Researcher: The target is a DUF4936 domain-containing protein from Betaproteobacteria, possibly a single domain of it: MPCSYYIYYRVDLATAAASEARIRELLTAVLKTTGVRGRLMKKRNEPNLWMEVYENVANEAKFEWELAEAVEHLKVQELLLPGTPRHIECFQPQ

The starting nanobody, numbered sequentially, is: QVQLQESGGGLVQAGGSLRLSCAASGRTSSIYYPGWFRQAPGKEREFVAAIDWSKGKTYDADSVKGRFAISRDNAKNTVYLQMNSLKPEDTAVYYCAALTEDPTDPSTVLPSYWGQGTQVTVSS

This is the structural model for those sequences.
């Protein structure tokens, strides 16, 4: 049964435009290696809280590995507000 | 905090078989998707196979499905990649790698860990 991934973190608003461009490169890289099209969402009343959404992932291990590799290559951890984590959660439909 | 050591690479003729091993040490209880990647000269590193450390479910790349089989021995903290029906295009450096999780906060992304790689060469 496919899993949907919700990845969320806080970014530094001072560099938000550059950070958004980097995240869109991440979405493109993940689509290329996994076939999974992601979306970037931002919390309505907390503009520095961002979420990537990747739905209906069939090969969970390949997806998590390809995502981790792309995050490393694109230096996505450098976009985070200092001292805050990148979270990953996986949900299955009932 | 996790160390990975590959073994079993070498030269083999097309159609042959080879078994790779990856021994894990350190904080092995945090490992959840150990697996294998490969990188051929001039190409990007690509996913080959992974196994759910606790449940044993296996995941394969389409390019190796039916030919390669990943397995585990949790008592030895070791994963294996059985490679059958090898083709010259399987020639690459094969890397053992592991995703890890924090058992007190499994949603927090932790660094991945990589071995040094072992060369597999398939002659035609």
């Amino acid at each position: 049964m496919p899993c949907s991934y919700y990845i969320y973190y806080r970014v530094d608003l001072a560099t938000a435009a550059a950070s958004e461009a980097r995240i869109r490169e991440l979405l493109t890289a993940v689509l290329k290696t996994t076939g999974v099209r992601g979306r970037l969402m931002k919390k309505r009343n907390e503009p520095n809280l961002w979420m990537e959404v990747y739905e209906n992932v069939a090969n969970e291990a390949k997806f998590e590995w390809e995502l981790a590799e792309a995050v490393e290559h694109l230096k996505v951890q450098e976009l985070l507000l200092p001292g805050t984590p990148r979270h990953i959660e996986c949900f299955q439909p009932q | 905090q996790v160390q990975l050591q590959e073994s079993g690479g070498g030269l083999v003729q097309a159609g042959g078989s080879l078994r790779l091993s990856c021994a894990a040490s350190g904080r092995t209880s945090s490992i959840y998707y150990p697996g294998w990647f490969r990188q051929a000269p001039g190409k990007e590193r690509e996913f080959v196979a992974a196994i759910d450390w606790s449940k044993g479910k296996t995941y394969d790349a389409d390019s190796v499905k039916g030919r390669f089989a990943i397995s585990r021995d949790n008592a030895k903290n070791t994963v294996y990649l059985q490679m059958n029906s090898l083709k010259p295009e399987d020639t690459a450096v094969y890397y053992c790698a592991a995703l890890t999780e924090d058992p007190t906060d499994p949603s927090t992304v932790l660094p991945s860990y990589w071995g040094q790689g072992t060369q597999v060469t398939v002659s035609s």

Modeller: Every structure and every effect on binding here is computed, and none is measured.

Researcher: What does Y33L/A98M/D105S do to the starting nanobody?

Modeller: Predicted affinity falls sharply, and no reliable pose emerges. The binder's Tyr33, in CDR1, lies against the target's helical Ala61 and Glu64 and makes a backbone hydrogen bond to Trp65. In CDR3, Ala98 and Asp105 only graze the target's Trp65 and His87. Losing the aromatic ring may matter, but these mutations cannot be separated. The starting sequence remains the template, the best design so far.

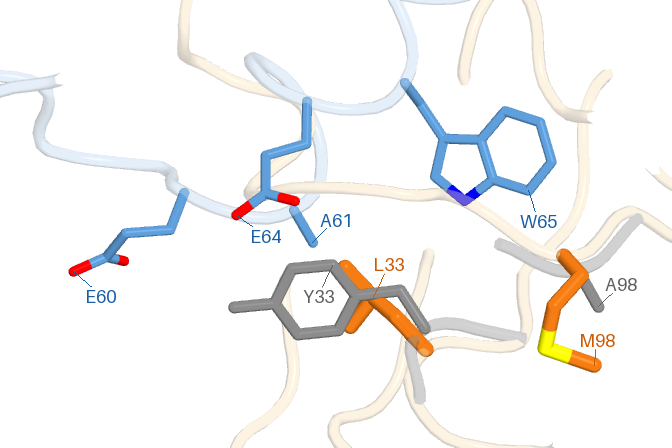
Y33L and A98M overlaid on the starting pose near target Ala61, Glu64 and Trp65, with old side chains gray, new ones orange and target residues blue. In every panel, a dashed line is a polar contact in that particular model; the description keeps to bonds found in a majority of the models.

Researcher: And L99A?

Modeller: It brings a large fall in predicted affinity, with no dependable pose. Leu99 in CDR3 rests against the target's Glu64 and Trp65. Alanine is probably too short to cover that surface.

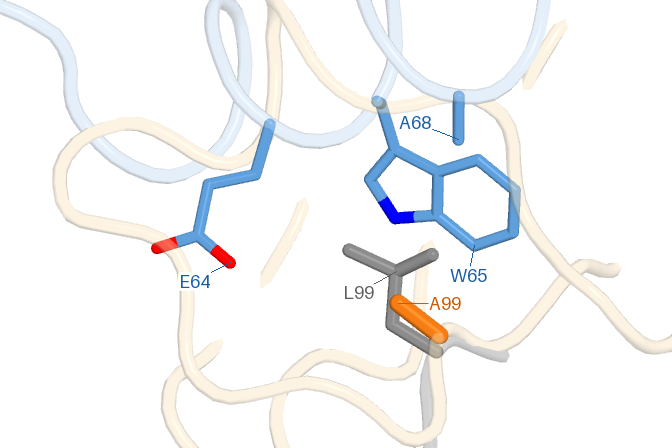
L99A overlaid on the starting pose beside target Glu64, Trp65 and Ala68.

Researcher: What about P34Q, in CDR1?

Modeller: Predicted affinity rises, and this becomes the template. Pro34 has no consistent contact, and glutamine only brushes the target's Trp65, so the benefit is probably indirect, perhaps from freeing the backbone. Neighbouring Tyr33 now hydrogen-bonds to the target's Glu64 and leans on Trp65, giving up its backbone bond there. The binder's Phe47 gains contact with target Ala61, while its Val109 lets go of target Arg86.

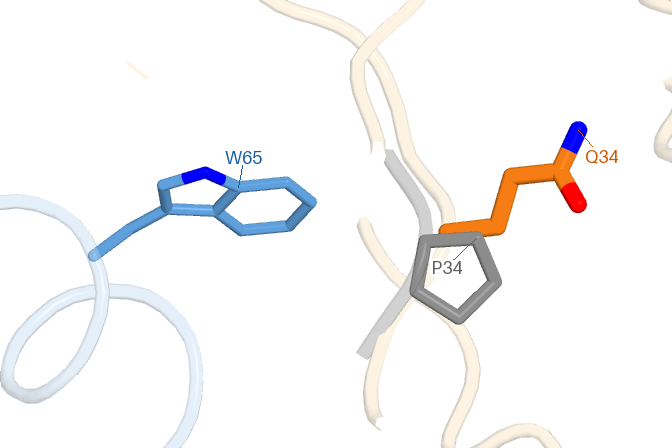
P34Q beside target Trp65.

Researcher: How does S112M fare?

Modeller: Predicted affinity falls. The template's Ser112, in CDR3, hydrogen-bonds to the target's Trp65 and Glu69. Methionine lies against both and Ala68, but has no hydroxyl, and the added packing apparently does not repay the lost bonds.

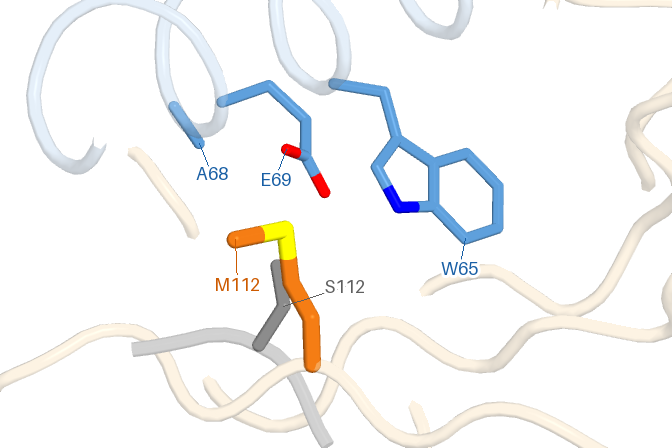
S112M with target Trp65, Ala68 and Glu69.

Researcher: Take Y32F/Y33H/S112A.

Modeller: The fall in predicted affinity is steep. Binder position 32 skims the target's Glu64 with either ring. His33 keeps contact with target Ala61 and Trp65 but loses Glu64, and Ala112 cannot make serine's hydrogen bonds. New bonds from binder Tyr59 to target Glu60 and from binder Val109 to target Arg86 seem insufficient to offset those losses along the helix.

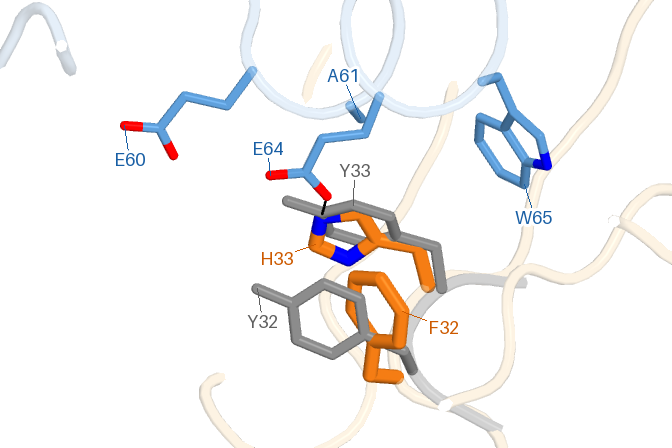
Y33H and Y32F near target Glu60, Ala61, Glu64 and Trp65.

Researcher: What happens with Q34L/Y59H/L99Y?

Modeller: Predicted affinity drops a long way, and the pose is uncertain. The template's Tyr59, in CDR2, covers the target's Asn59, Glu60 and Ala61, where the helix begins. Histidine offers less surface, while tyrosine at 99 puts a rigid ring where leucine meets target Trp65. Either could be responsible, as could replacing Gln34.

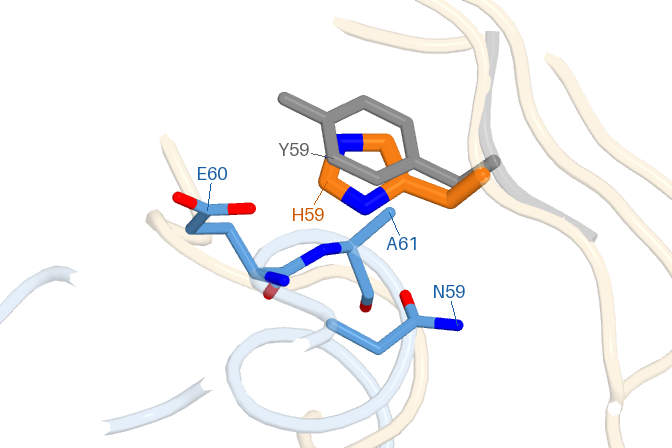
Y59H overlaid on the template's pose beside target Asn59, Glu60 and Ala61.

Researcher: And K57N/D105H/S112F?

Modeller: Predicted affinity goes down. The binder's CDR2 loses the light touch of Lys57 on target Glu60, and position 105 has no lasting contact before or after. Phe112 trades serine's hydrogen bonds for packing against target Ala68 and Glu69, which resembles the methionine case and may explain the decline. A salt bridge does appear between framework Glu44 and the target's Lys32.

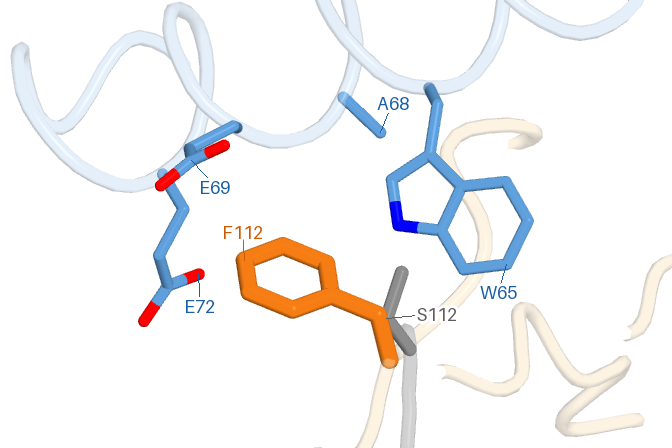
S112F near target Trp65, Ala68, Glu69 and Glu72.

Researcher: What comes of Y32K/T108V/V109R?

Modeller: A rise in predicted affinity makes this the template. Binder Tyr32 hardly reaches the target's Glu64, and Thr108 and Val109 have no regular contact. Now the binder's Lys32 and Arg109 both form salt bridges with Glu64, Arg109 also lies against target Ile88, and Val108 brushes target Pro85, Arg86 and His87. Positive charge plausibly suits this acidic helix, though no mutation can be credited individually.

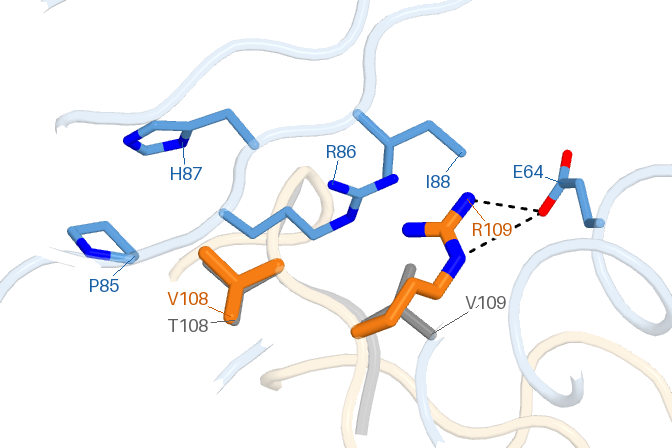
V109R and T108V with target Glu64, Pro85, Arg86, His87 and Ile88.

Researcher: How about Y59K/A98I/L99F?

Modeller: Predicted affinity plunges, leaving no trustworthy pose. Lysine removes the binder's ring from target Asn59, Glu60 and Ala61, while positions 98 and 99 both grow bulkier beside target Trp65. Lost packing and crowding are both possible explanations.

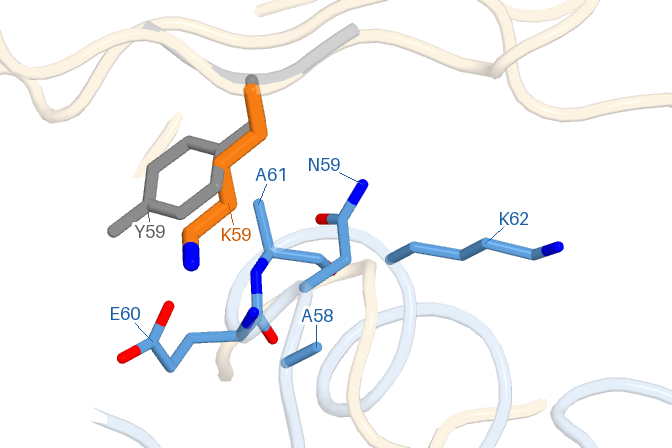
Y59K overlaid on the template's pose near target Asn59, Glu60, Ala61 and Lys62.

Researcher: What does Y33N/A50P/S107V give?

Modeller: A large fall in predicted affinity. Asn33 keeps the target's Trp65 but loses Ala61 and Glu64, and position 50 in CDR2 switches from Trp65 to Ala61. In CDR3, Val107 keeps the backbone bond to target Ile88 and touches Glu89, but lacks serine's bond to His87. Binder Lys57 and Tyr59 also release target Glu60, and binder Asp60 releases target Asn59, suggesting a looser hold on the start of the helix.

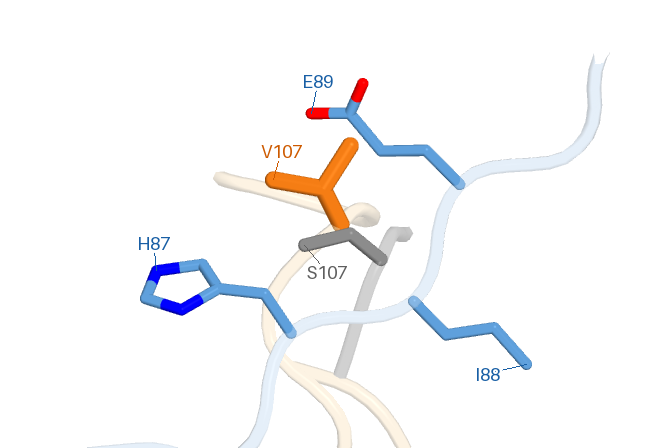
S107V beside target His87, Ile88 and Glu89.

Researcher: And Y33F/G35I/L99W?

Modeller: Predicted affinity falls, and the pose shifts. Of tyrosine's target contacts, Phe33 keeps only Ala61. Ile35 loses glycine's faint contact with target Trp65, although the binder's Trp99 still meets Glu64 and Trp65. Binder Arg45 picks up target Glu72, and Val108 reaches target Leu67 and Ala68. However, binder Ala50 and Ala97 leave Trp65, and Lys57 loses its salt bridge to target Glu60. The added bulk may be displacing the nanobody.

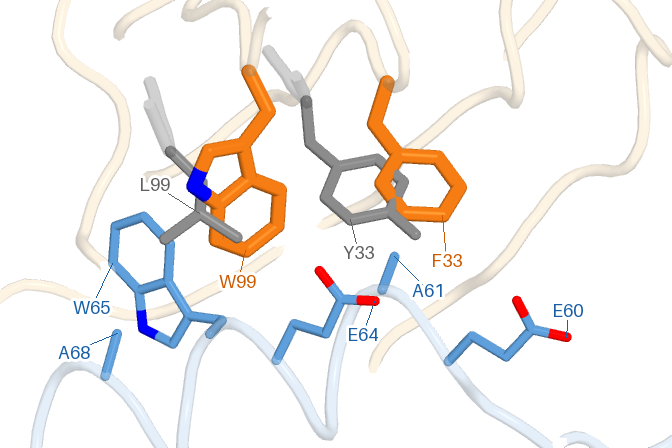
Y33F and L99W near target Ala61, Glu64, Trp65 and Ala68.

Researcher: What about K57F/A98L/L99F?

Modeller: Predicted affinity is far lower, with no convincing pose. Phenylalanine at binder position 57 cannot keep the salt bridge to target Glu60, and larger residues at 98 and 99 may crowd target Trp65. Their separate effects are unresolved.

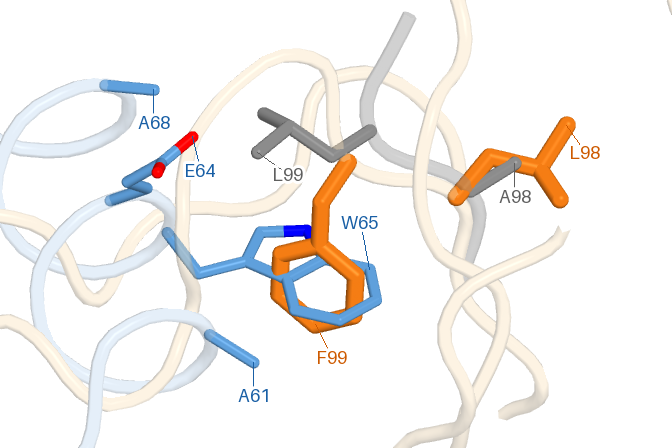
L99F and A98L overlaid on the template's pose near target Ala61, Glu64 and Trp65.

Researcher: How does S112P do?

Modeller: Predicted affinity holds about level, so the template stays. Here Ser112 only grazes the target's Trp65, Ala68 and Glu69, so there may be less to lose than with methionine earlier. Proline sits more closely against them, binder Pro111 meets target Glu72, and binder Trp114 hydrogen-bonds to Glu69. The binder's Lys32 loses its salt bridge to target Glu64, perhaps cancelling those gains.

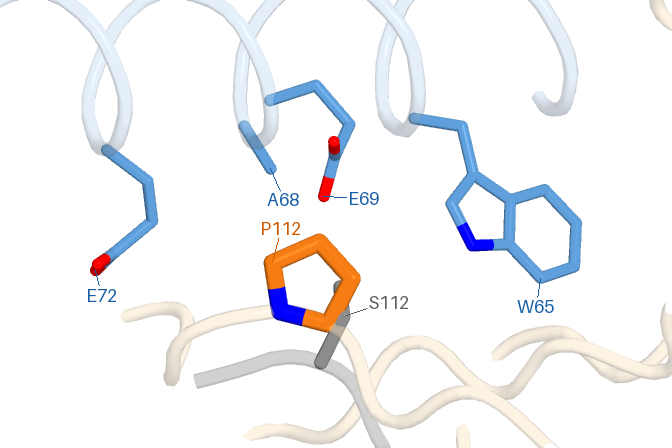
S112P with target Trp65, Ala68, Glu69 and Glu72.

Researcher: And L99F by itself?

Modeller: Predicted affinity falls heavily, and no pose is well supported. A flat ring seems to fit less well than branched leucine against the target's Glu64 and Trp65. This mutation could alone account for the declines in both earlier designs containing it.

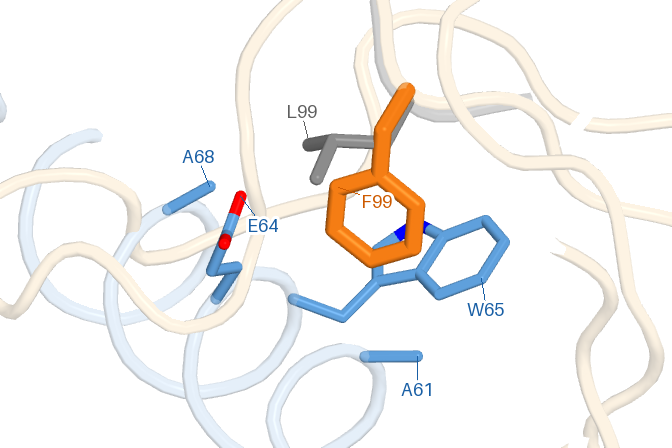
L99F overlaid on the template's pose beside target Ala61, Glu64, Trp65 and Ala68.

Researcher: What happens with W53T/E101I/S107I?

Modeller: Predicted affinity rises, giving a new template. Binder positions 53 and 101 make no persistent contact before or after. Ser107 bonds to the target's His87 and Ile88, whereas Ile107 nestles against Leu80, Pro85 and Arg86 in a target loop. The binder's Pro106, Ile107 and Val108 make backbone hydrogen bonds with Arg86, and Val108 meets Ile88. Binder Arg109 loses its hold on Glu64 and Ile88, and Trp114 leaves target Glu69. Hydrophobic packing at 107 is a plausible cause of the gain, but it is not isolated.

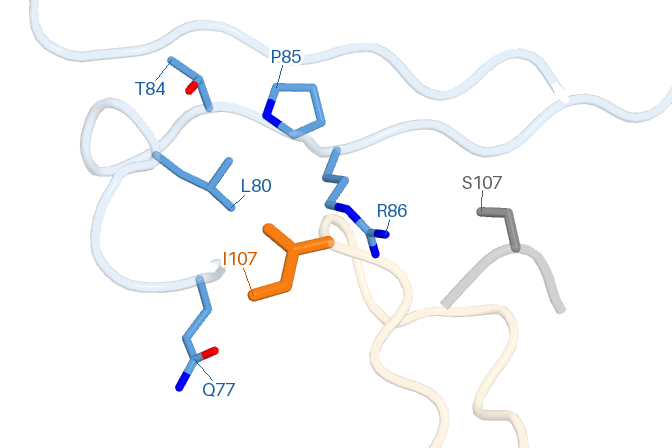
S107I, with the old binder overlaid on the new pose, near target Leu80, Pro85 and Arg86.

Researcher: What does L99G do?

Modeller: Predicted affinity falls sharply. Glycine loses the target's Glu64 and scarcely reaches Trp65. Binder Ile107 also moves from target Leu80 and Pro85 to His87, and Pro106 loses its backbone bond to target Arg86. Leu99 may therefore help hold the rest of CDR3 in place.

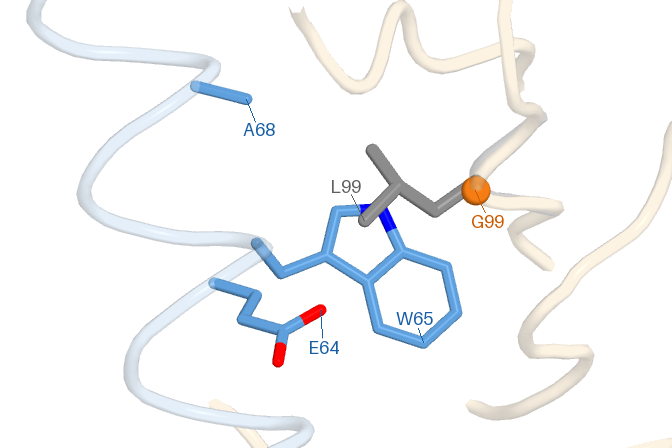
L99G beside target Glu64, Trp65 and Ala68.

Researcher: Which design is best overall?

Modeller: The one carrying Y32K/P34Q/W53T/E101I/S107I/T108V/V109R, with a confidently modelled interface and predicted affinity far above the start: QVQLQESGGGLVQAGGSLRLSCAASGRTSSIKYQGWFRQAPGKEREFVAAIDTSKGKTYDADSVKGRFAISRDNAKNTVYLQMNSLKPEDTAVYYCAALTIDPTDPIVRLPSYWGQGTQVTVSS

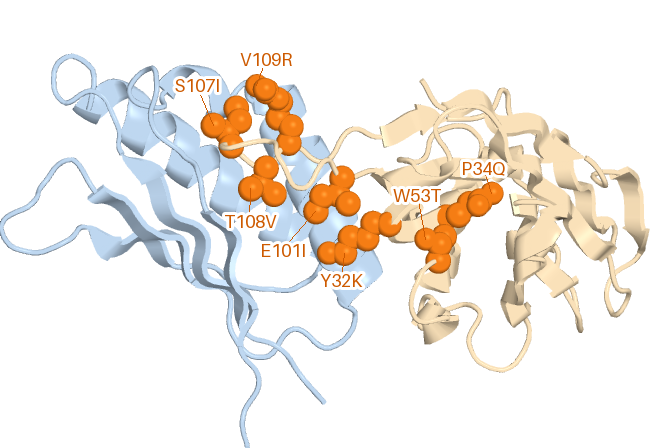
The whole final complex, with the target pale blue, the binder pale orange and side chains that differ from the start as orange spheres.

Researcher: So what does this target want from a binder?

Modeller: The predictions favor a close fit around the target's Trp65, supplied by the binder's Tyr33, Phe37, Ala50, Ala97 and Leu99. Leucine at 99 has the clearest support, since alanine, glycine and phenylalanine are each very costly alone. Tyrosines at 33 and 59 cover the start of the helix, and every design replacing either fares worse, though always alongside other mutations. Glutamine is favored over proline at 34.

Around that core, the predictions favor complementary charges: binder Lys32, Lys57 and Arg45 face target Glu64, Glu60 and Glu69, and binder Glu44 faces target Lys32. The best design also has hydrophobic residues at 107 and 108 against the target's Leu80, Pro85 and Ile88, with backbone bonds to Arg86. Position 112 suits a compact serine or proline. The changes to avoid are shrinking Leu99 or making it aromatic, putting bulky side chains at 112 and, more tentatively, enlarging Ala98.